A glutamate set in a strand, with aromatic and aliphatic side chains nearby, marks this site on a DUF3024 domain-containing protein from Vibrio. The binder is a nanobody, and residues are numbered sequentially along each chain, not by an antibody scheme. Every structure here, and every judgement about binding, comes from computation rather than measurement.

Target sequence: MAFSEFECARYLKMMEQCVEAIRPPQAIRAQIDFVAEIDNQSLMLYELSSSFSRDGSTQRYPVAKITYVKTKKHWVLYGMRASGKWMKHSTHTLLELAIGTLQADPDSNFFG

Starting nanobody: QVQLQESGGGLVQAGGSLRLSCAASGRIFSLYLMGWYRQAPGKERELVATIYGGGRTGYADSVRGRFTIARDNAKNTVYLQMNSLNPEDTAVYYCNAFRIDAAAGRTWLYWGQGTQVTVSS

The predicted pose of the binder on its target:
């Protein structure tokens, strides 16, 4: 079920490169920033804001996830809707293609 | 290209109110994350409030409950209503606009020129 240690390191590094491409300048990272992490069979992208918590903690808002479906051997890219529900965006045979689609943000589905 | 112009600053007595405006020119305003920062003499510029394109808002602890950020996408304007002002709120207030343009592979960040708010005791 879970990714191997080698897979986790590789996938996270690929996703972190995507994060760096969309990261805001240092001066406004208190207002908005981004972080990637692995959660089970998914690569998660979160928007961060530390300025909005009542206790000073960083608030995390899901933006996107890329889930590996082992039985079908493919990756599914999801976006977070304003409703708070995950919406399937696209399916890809390679993780690189899913990340590339997320970064290209077609029709402003992820960062709008 | 987006240009931002703040207005509404001035001198006000402690306990008073002011409403700042930030008028944006240029492209689709609704795609931008908007914010207000302030900078007092000798201090670093600090985030005061922000509002996302979808209307979600956030506030620094020092202003929560006293300040309200709002946006009017039809007028390409963001507002900061400041109530219960105290001398510690004295600063130059700046608005900003930030957008990820993923199709172009870049980010955009614009700042206004600032408006002075002075709160006397």
């Amino acid at each position: 079920m879970a990714f191997s240690e080698f897979e986790c390191a590789r996938y996270l590094k690929m996703m972190e490169q995507c994060v760096e491409a969309i990261r805001p300048p240092q001066a406004i990272r208190a207002q908005i920033d981004f972080v990637a992490e692995i959660d089970n069979q998914s690569l998660m992208l979160y928007e961060l804001s530390s300025s909005f918590s009542r206790d000073g903690s960083t608030q995390r808002y899901p933006v996107a996830k890329i889930t590996y479906v082992k039985t079908k051997k493919h990756w599914v890219l999801y976006g977070m809707r304003a409703s708070g529900k995950w919406m399937k965006h696209s399916t890809h045979t390679l993780l690189e293609l899913a990340i590339g689609t997320l970064q290209a943000d077609p029709d402003s589905n992820f960062f709008g | 290209q987006v240009q931002l112009q703040e207005s509404g600053g001035g001198l006000v007595q402690a306990g008073g109110s002011l409403r700042l405006s930030c008028a944006a020119s240029g492209r689709i305003f609704s795609l931008y994350l908007m914010g207000w920062y302030r900078q007092a003499p000798g201090k670093e510029r600090e985030l005061v409030a922000t509002i996302y394109g979808g209307g979600r808002t956030g506030y620094a602890d020092s202003v929560r409950g006293r300040f309200t950020i709002a946006r009017d996408n039809a007028k390409n304007t963001v507002y900061l209503q400041m109530n219960s002002l105290n001398p510690e709120d004295t600063a130059v207030y700046y608005c900003n606009a930030f957008r990820i343009d993923a199709a172009a592979g870049r980010t955009w960040l614009y700042w206004g020129q600032g408006t002075q708010v002075t709160v006397s005791s």

That glutamate is the target's E47. In the starting model it meets Y52 and R56 of the binder's CDR2, while CDR3 lies across the target's I22, P24, P25, I28, F34 and F111. Each design mutates the parent sequence, meaning the best one so far, and is compared with it.

As far as predicted binding goes, R56L/T107V is detrimental. In CDR2, leucine keeps the arginine's contact with target Y61 but cannot form its salt bridge to E47. In CDR3, valine rests against target I22 just as threonine does. The lost charge pair is a plausible cause, though the mutations are not separated, and the parent sequence stays.

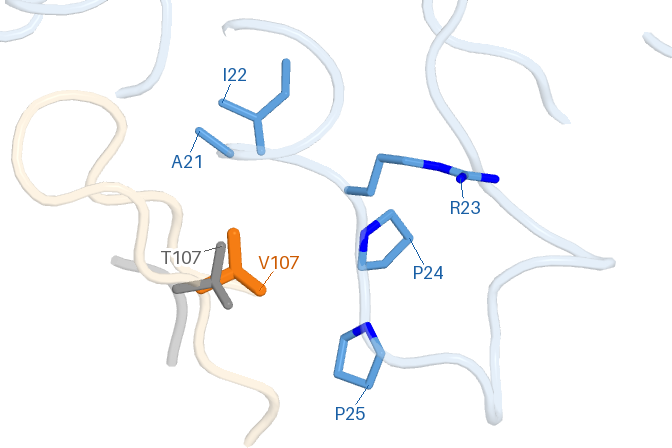
T107V beside target I22 and P24, with the old side chain gray, the new one orange and target residues blue. Throughout, dashed lines are the polar contacts of just the one model drawn; the text counts only contacts that most of the models share.

Checked in silico, T50A looks like an upgrade. This CDR2 position gives up its hydrogen bond to target Q31 and keeps touching F52. Meanwhile the binder's Y32 settles against target I32 and F34 and hydrogen-bonds to E47, so the smaller residue may allow a closer fit nearby. T50A joins the parent sequence.

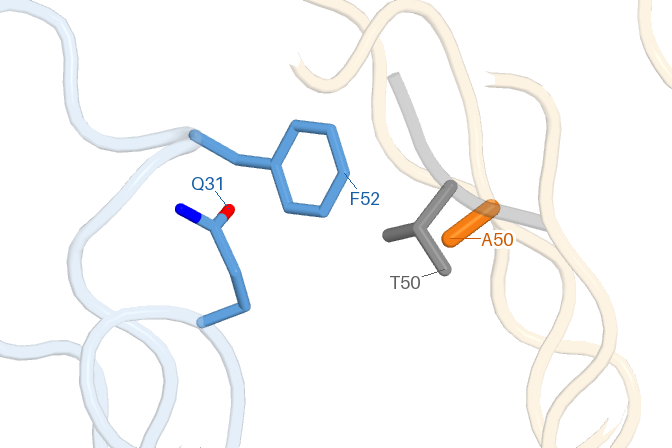
T50A with target Q31 and F52.

S30D/Y52D is likely a large setback. The binder's Y52 lies against target I32, E47 and F52, whereas aspartate only grazes F52. In CDR1, D30 loses the serine's faint contact with target G112, and the binder's Y32 also lets go. Replacing a ring with a negative charge near a glutamate is probably unfavorable, but either mutation could contribute. Neither is kept.

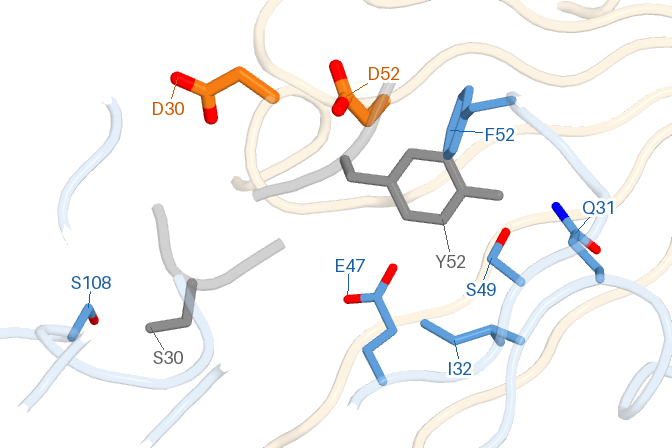
Y52D and S30D with target I32, E47, F52 and S108.

According to the prediction, F29S/M34V makes the binder better at holding the target. Neither CDR1 residue has a steady target contact beforehand, and afterwards S29 merely brushes target G112 while V34 still makes none. The contacts do not explain the gain. Both mutations are carried forward.

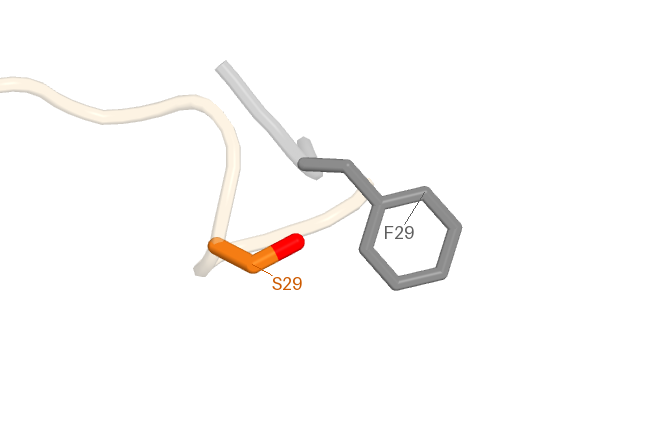
F29S, with no target residue close enough to be drawn.

Owing to F98M, the modelled complex strengthens. The CDR3 phenylalanine leans on target P24 and I28, while methionine reaches I32 instead. Further along the loop, R106 gains a backbone hydrogen bond with target A21, and T107 bonds to the backbone of I22 and touches P24. A flexible side chain may let CDR3 seat better, even though the binder's L33 loses contacts. F98M enters the parent sequence.

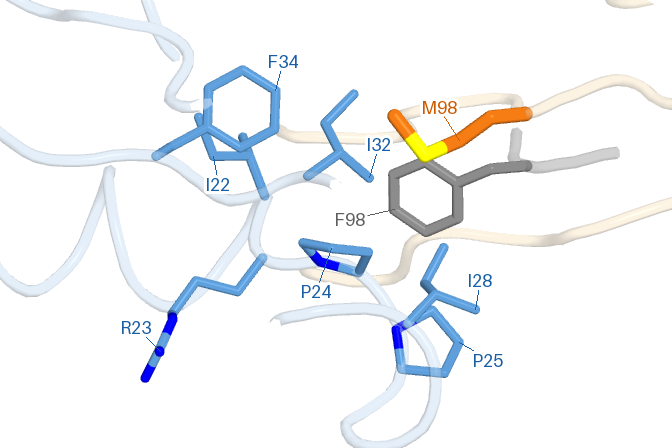
F98M among target P24, I28, I32 and F34.

For predicted binding, Y32I/G105E is strongly detrimental. The CDR1 tyrosine covers target F34 and F111 and hydrogen-bonds to E47, but isoleucine only skims I22 and Q103. In CDR3, E105 loses the glycine's light touch on target A21. The pose shifts, and the CDR3 tip loses its hydrogen bonds to target Q103. Removing the tyrosine may unseat the binder, although G105E could share the blame. The pair is dropped.

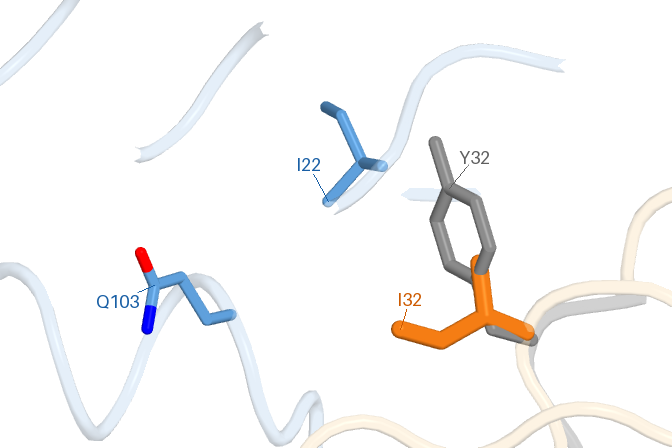
Y32I near target I22 and Q103, with the old binder laid onto the new pose.

In silico, L33M/A102G looks like a step up. In CDR1, methionine makes firm contact with target I32, which leucine hardly reaches. At the CDR3 tip, glycine keeps the backbone hydrogen bond to target Q103 while shedding alanine's contacts with Q103 and F111. The binder's L47 also gains target Q31 and I32, and its Y52 bonds to E47. Better coverage of I32 may be the reason, but the credit cannot be divided. Both mutations are retained.

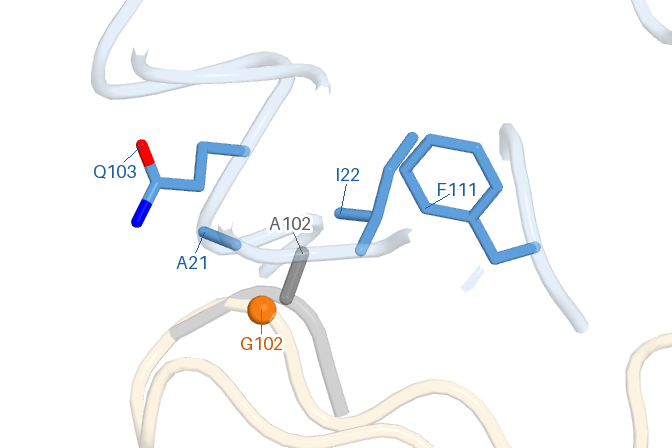
A102G with target I22, Q103 and F111.

Y52L/I100V is expected to be a major setback. Leucine cannot make the CDR2 tyrosine's hydrogen bond to target E47 and touches I32 instead. In CDR3, I100 spans target I22, F34 and F111, while the shorter valine reaches only I22. The pose shifts, and the binder's M33 and L47 come off target I32. Either loss could account for this, and the parent sequence stands.

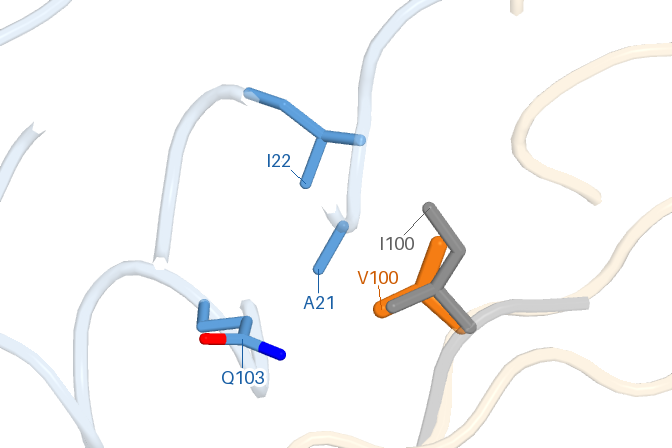
I100V near target A21, I22 and Q103, with the old binder laid onto the new pose.

The prediction has Y59H/G102N making the binder far worse at holding the target. In CDR2, histidine grazes target S51 and F52 just as tyrosine does. N102 touches target Q103 and hydrogen-bonds to D105, but the glycine's backbone bond to Q103 is gone. That suggests a side chain here displaces the CDR3 tip, though this pair cannot prove it. Neither mutation stays.

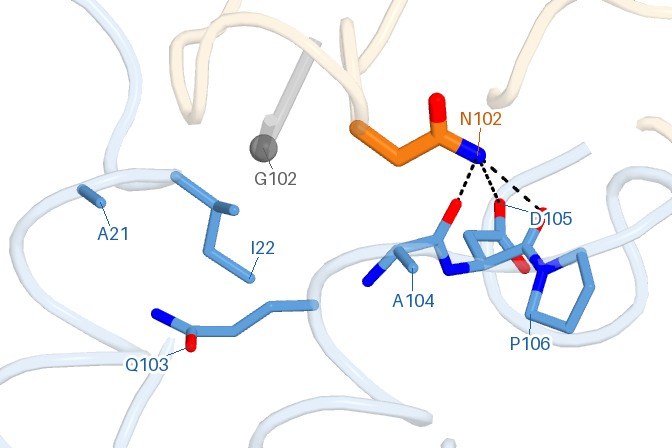
G102N beside target Q103, A104 and D105.

With T107E/L109W, the computed complex weakens sharply. E107 loses the threonine's hydrogen bond to the target's I22 backbone and has no steady contact. W109 spreads beyond the leucine's patch on target P25 and I28, bonding to the backbone of I22 and R23, while the binder's M98 moves from target I32 to F34. The extra contact may come at the cost of rearranging CDR3. The pair is set aside.

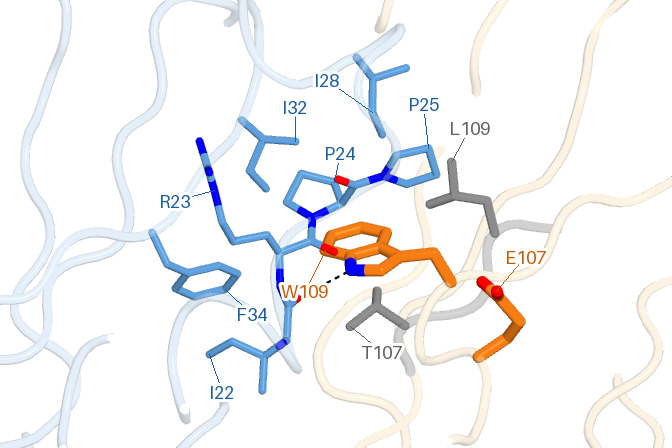
L109W and T107E along target I22, R23, P24, P25 and I28.

As far as modelled binding goes, Y59R is neutral. Arginine, like tyrosine, makes only glancing contact with target S51 and F52, so this CDR2 position appears peripheral. That tolerance points toward G102N as the trouble in Y59H/G102N. The parent sequence keeps Y59.

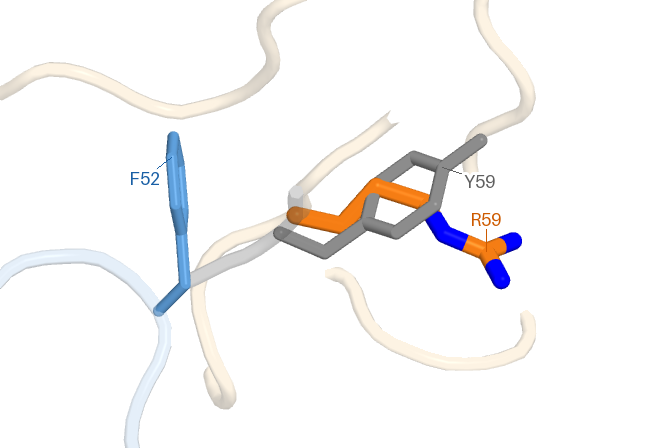
Y59R next to target F52.

Checked computationally, G102E looks like a severe downgrade. Glutamate touches target I22, Q103, D105 and F111, but forfeits the backbone hydrogen bond to Q103 and brings a negative charge close to D105. Repulsion may contribute. However, neutral asparagine loses the same bond while alanine and glycine keep it, so size looks like the shared problem. G102 remains.

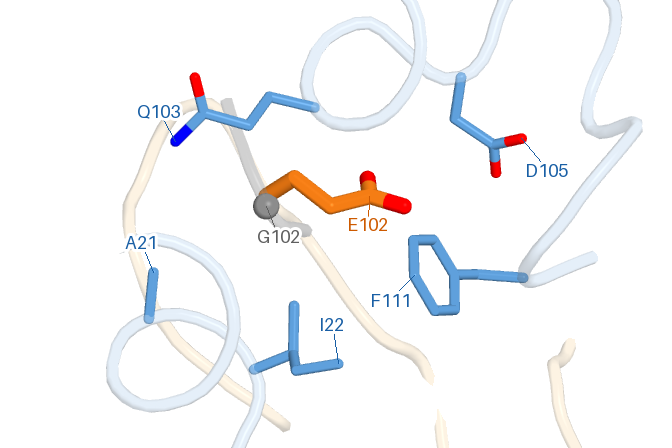
G102E among target I22, Q103, D105 and F111.

Y32R is likely a step back. Arginine forms a salt bridge with target E47, bonds to the backbone of F110 and still touches F111. It gives up the tyrosine's contact with F34 and backbone bond with F111, and the binder's Y52 loses its bond to E47. As isoleucine also suggests, this spot seems to suit a ring that carries a hydrogen-bonding group. Y32 stays.

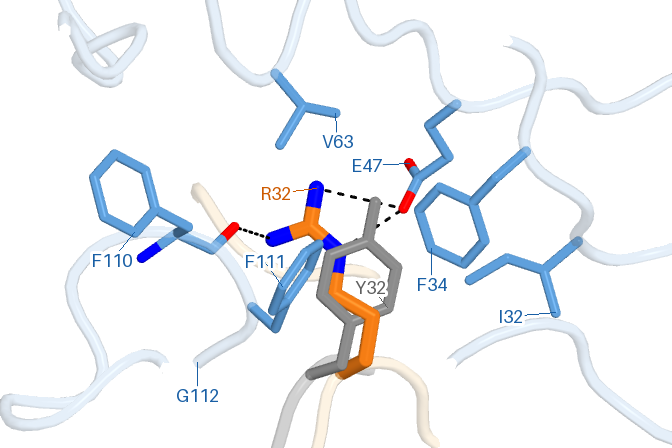
Y32R with target F34, E47, F110 and F111.

According to the prediction, L109K leaves the binder much worse at holding the target. Lysine keeps the leucine's contact with target I28 but loses P25, and the binder's M33 and L47 slip off target I32. This nonpolar patch probably suits a compact hydrophobic side chain better than a charged or bulky one. The mutation is not kept.

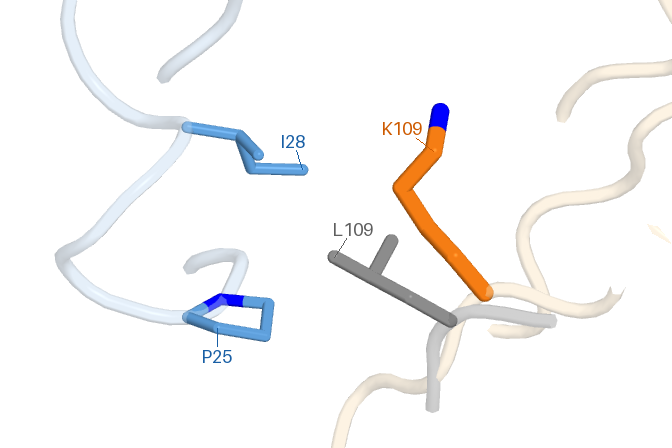
L109K against target P25 and I28.

Owing to T107W, the predicted complex weakens greatly. Tryptophan preserves the hydrogen bond to the target's I22 backbone, adds one to R23 and extends over P24, P25 and I28. Yet the binder's M33 and L47 lose target I32, and L47 also loses S51. The large ring may win local contact by disturbing the fit elsewhere. The parent sequence is unchanged.

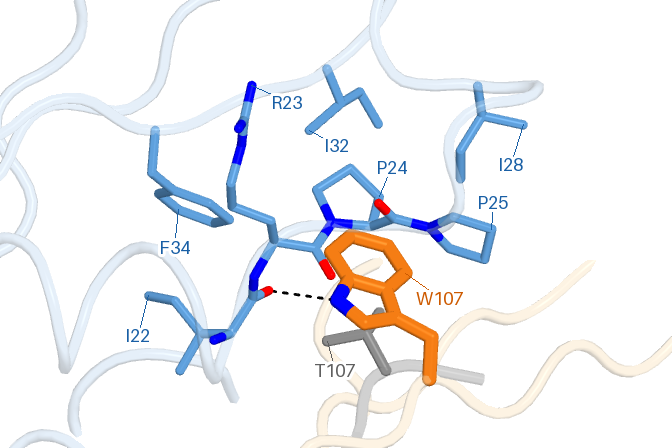
T107W over target I22, R23, P24, P25 and I28.

In terms of computed binding, G53T/G54I is neutral. Both CDR2 glycines sit at the fringe, near target G112 and A82. T53 gains real contact with target F111 and G112, while I54 only brushes M80, R81 and A82. This edge seems to have room for side chains without rewarding these ones, and the glycines stay.

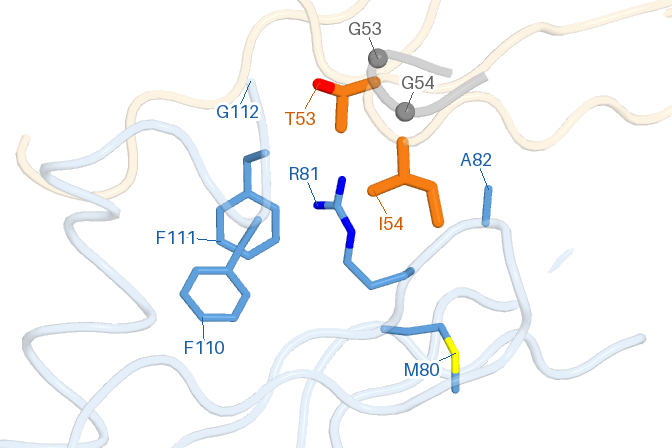
G53T and G54I near target M80, R81, A82, F111 and G112.

Checked in silico, G58L/T107S looks like a downgrade. In CDR2, leucine presses on target F52, which glycine scarcely reaches, but the binder's A50 loses that ring. Serine keeps the bond to the target's I22 backbone and, lacking threonine's methyl group, loses P24. The binder's M98 also leaves target I32. Either mutation may be responsible, and neither is adopted.

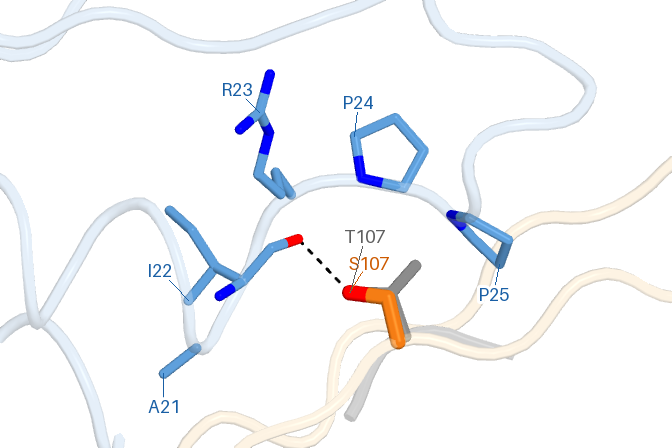
T107S beside target I22, R23 and P24.

The best design overall carries F29S/L33M/M34V/T50A/F98M/A102G. It is predicted to bind far better than the starting nanobody, and its interface is modelled with confidence.

Final nanobody: QVQLQESGGGLVQAGGSLRLSCAASGRISSLYMVGWYRQAPGKERELVAAIYGGGRTGYADSVRGRFTIARDNAKNTVYLQMNSLNPEDTAVYYCNAMRIDGAAGRTWLYWGQGTQVTVSS

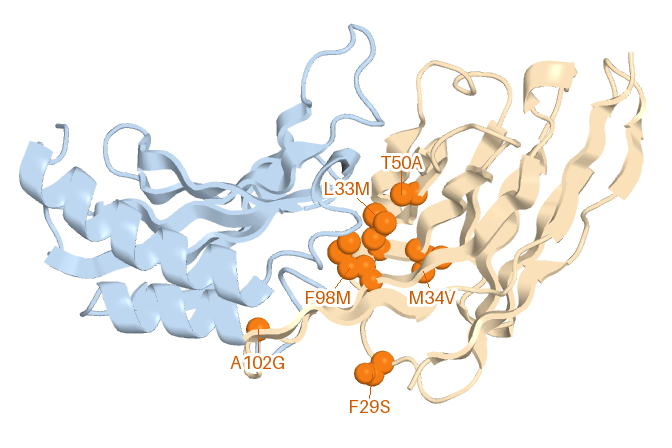
The whole final complex, with the target pale blue, the binder pale orange and side chains that differ from the start as orange spheres.

The predictions favor a binder that surrounds target E47 with tyrosines at 32 and 52 and an arginine at 56, with Y32 also covering target F34 and F111. They favor nonpolar contact across the rest of the site: M33, L47 and M98 on target I32, I100 on I22, F34 and F111, and L109 on P25 and I28. Small residues are preferred at binder position 50, beside target F52, and at 102, where the backbone bonds to target Q103. Threonine suits 107, combining a hydrogen bond to the target's I22 backbone with contact on P24.

The same predictions argue against replacing either tyrosine, putting anything larger than alanine at 102, or placing charge or tryptophan at 107 or 109. Binder positions 53, 54 and 59 look more forgiving. Added contact at one residue is a poor guide, since several weaker designs gain it while losing their hold on target I32.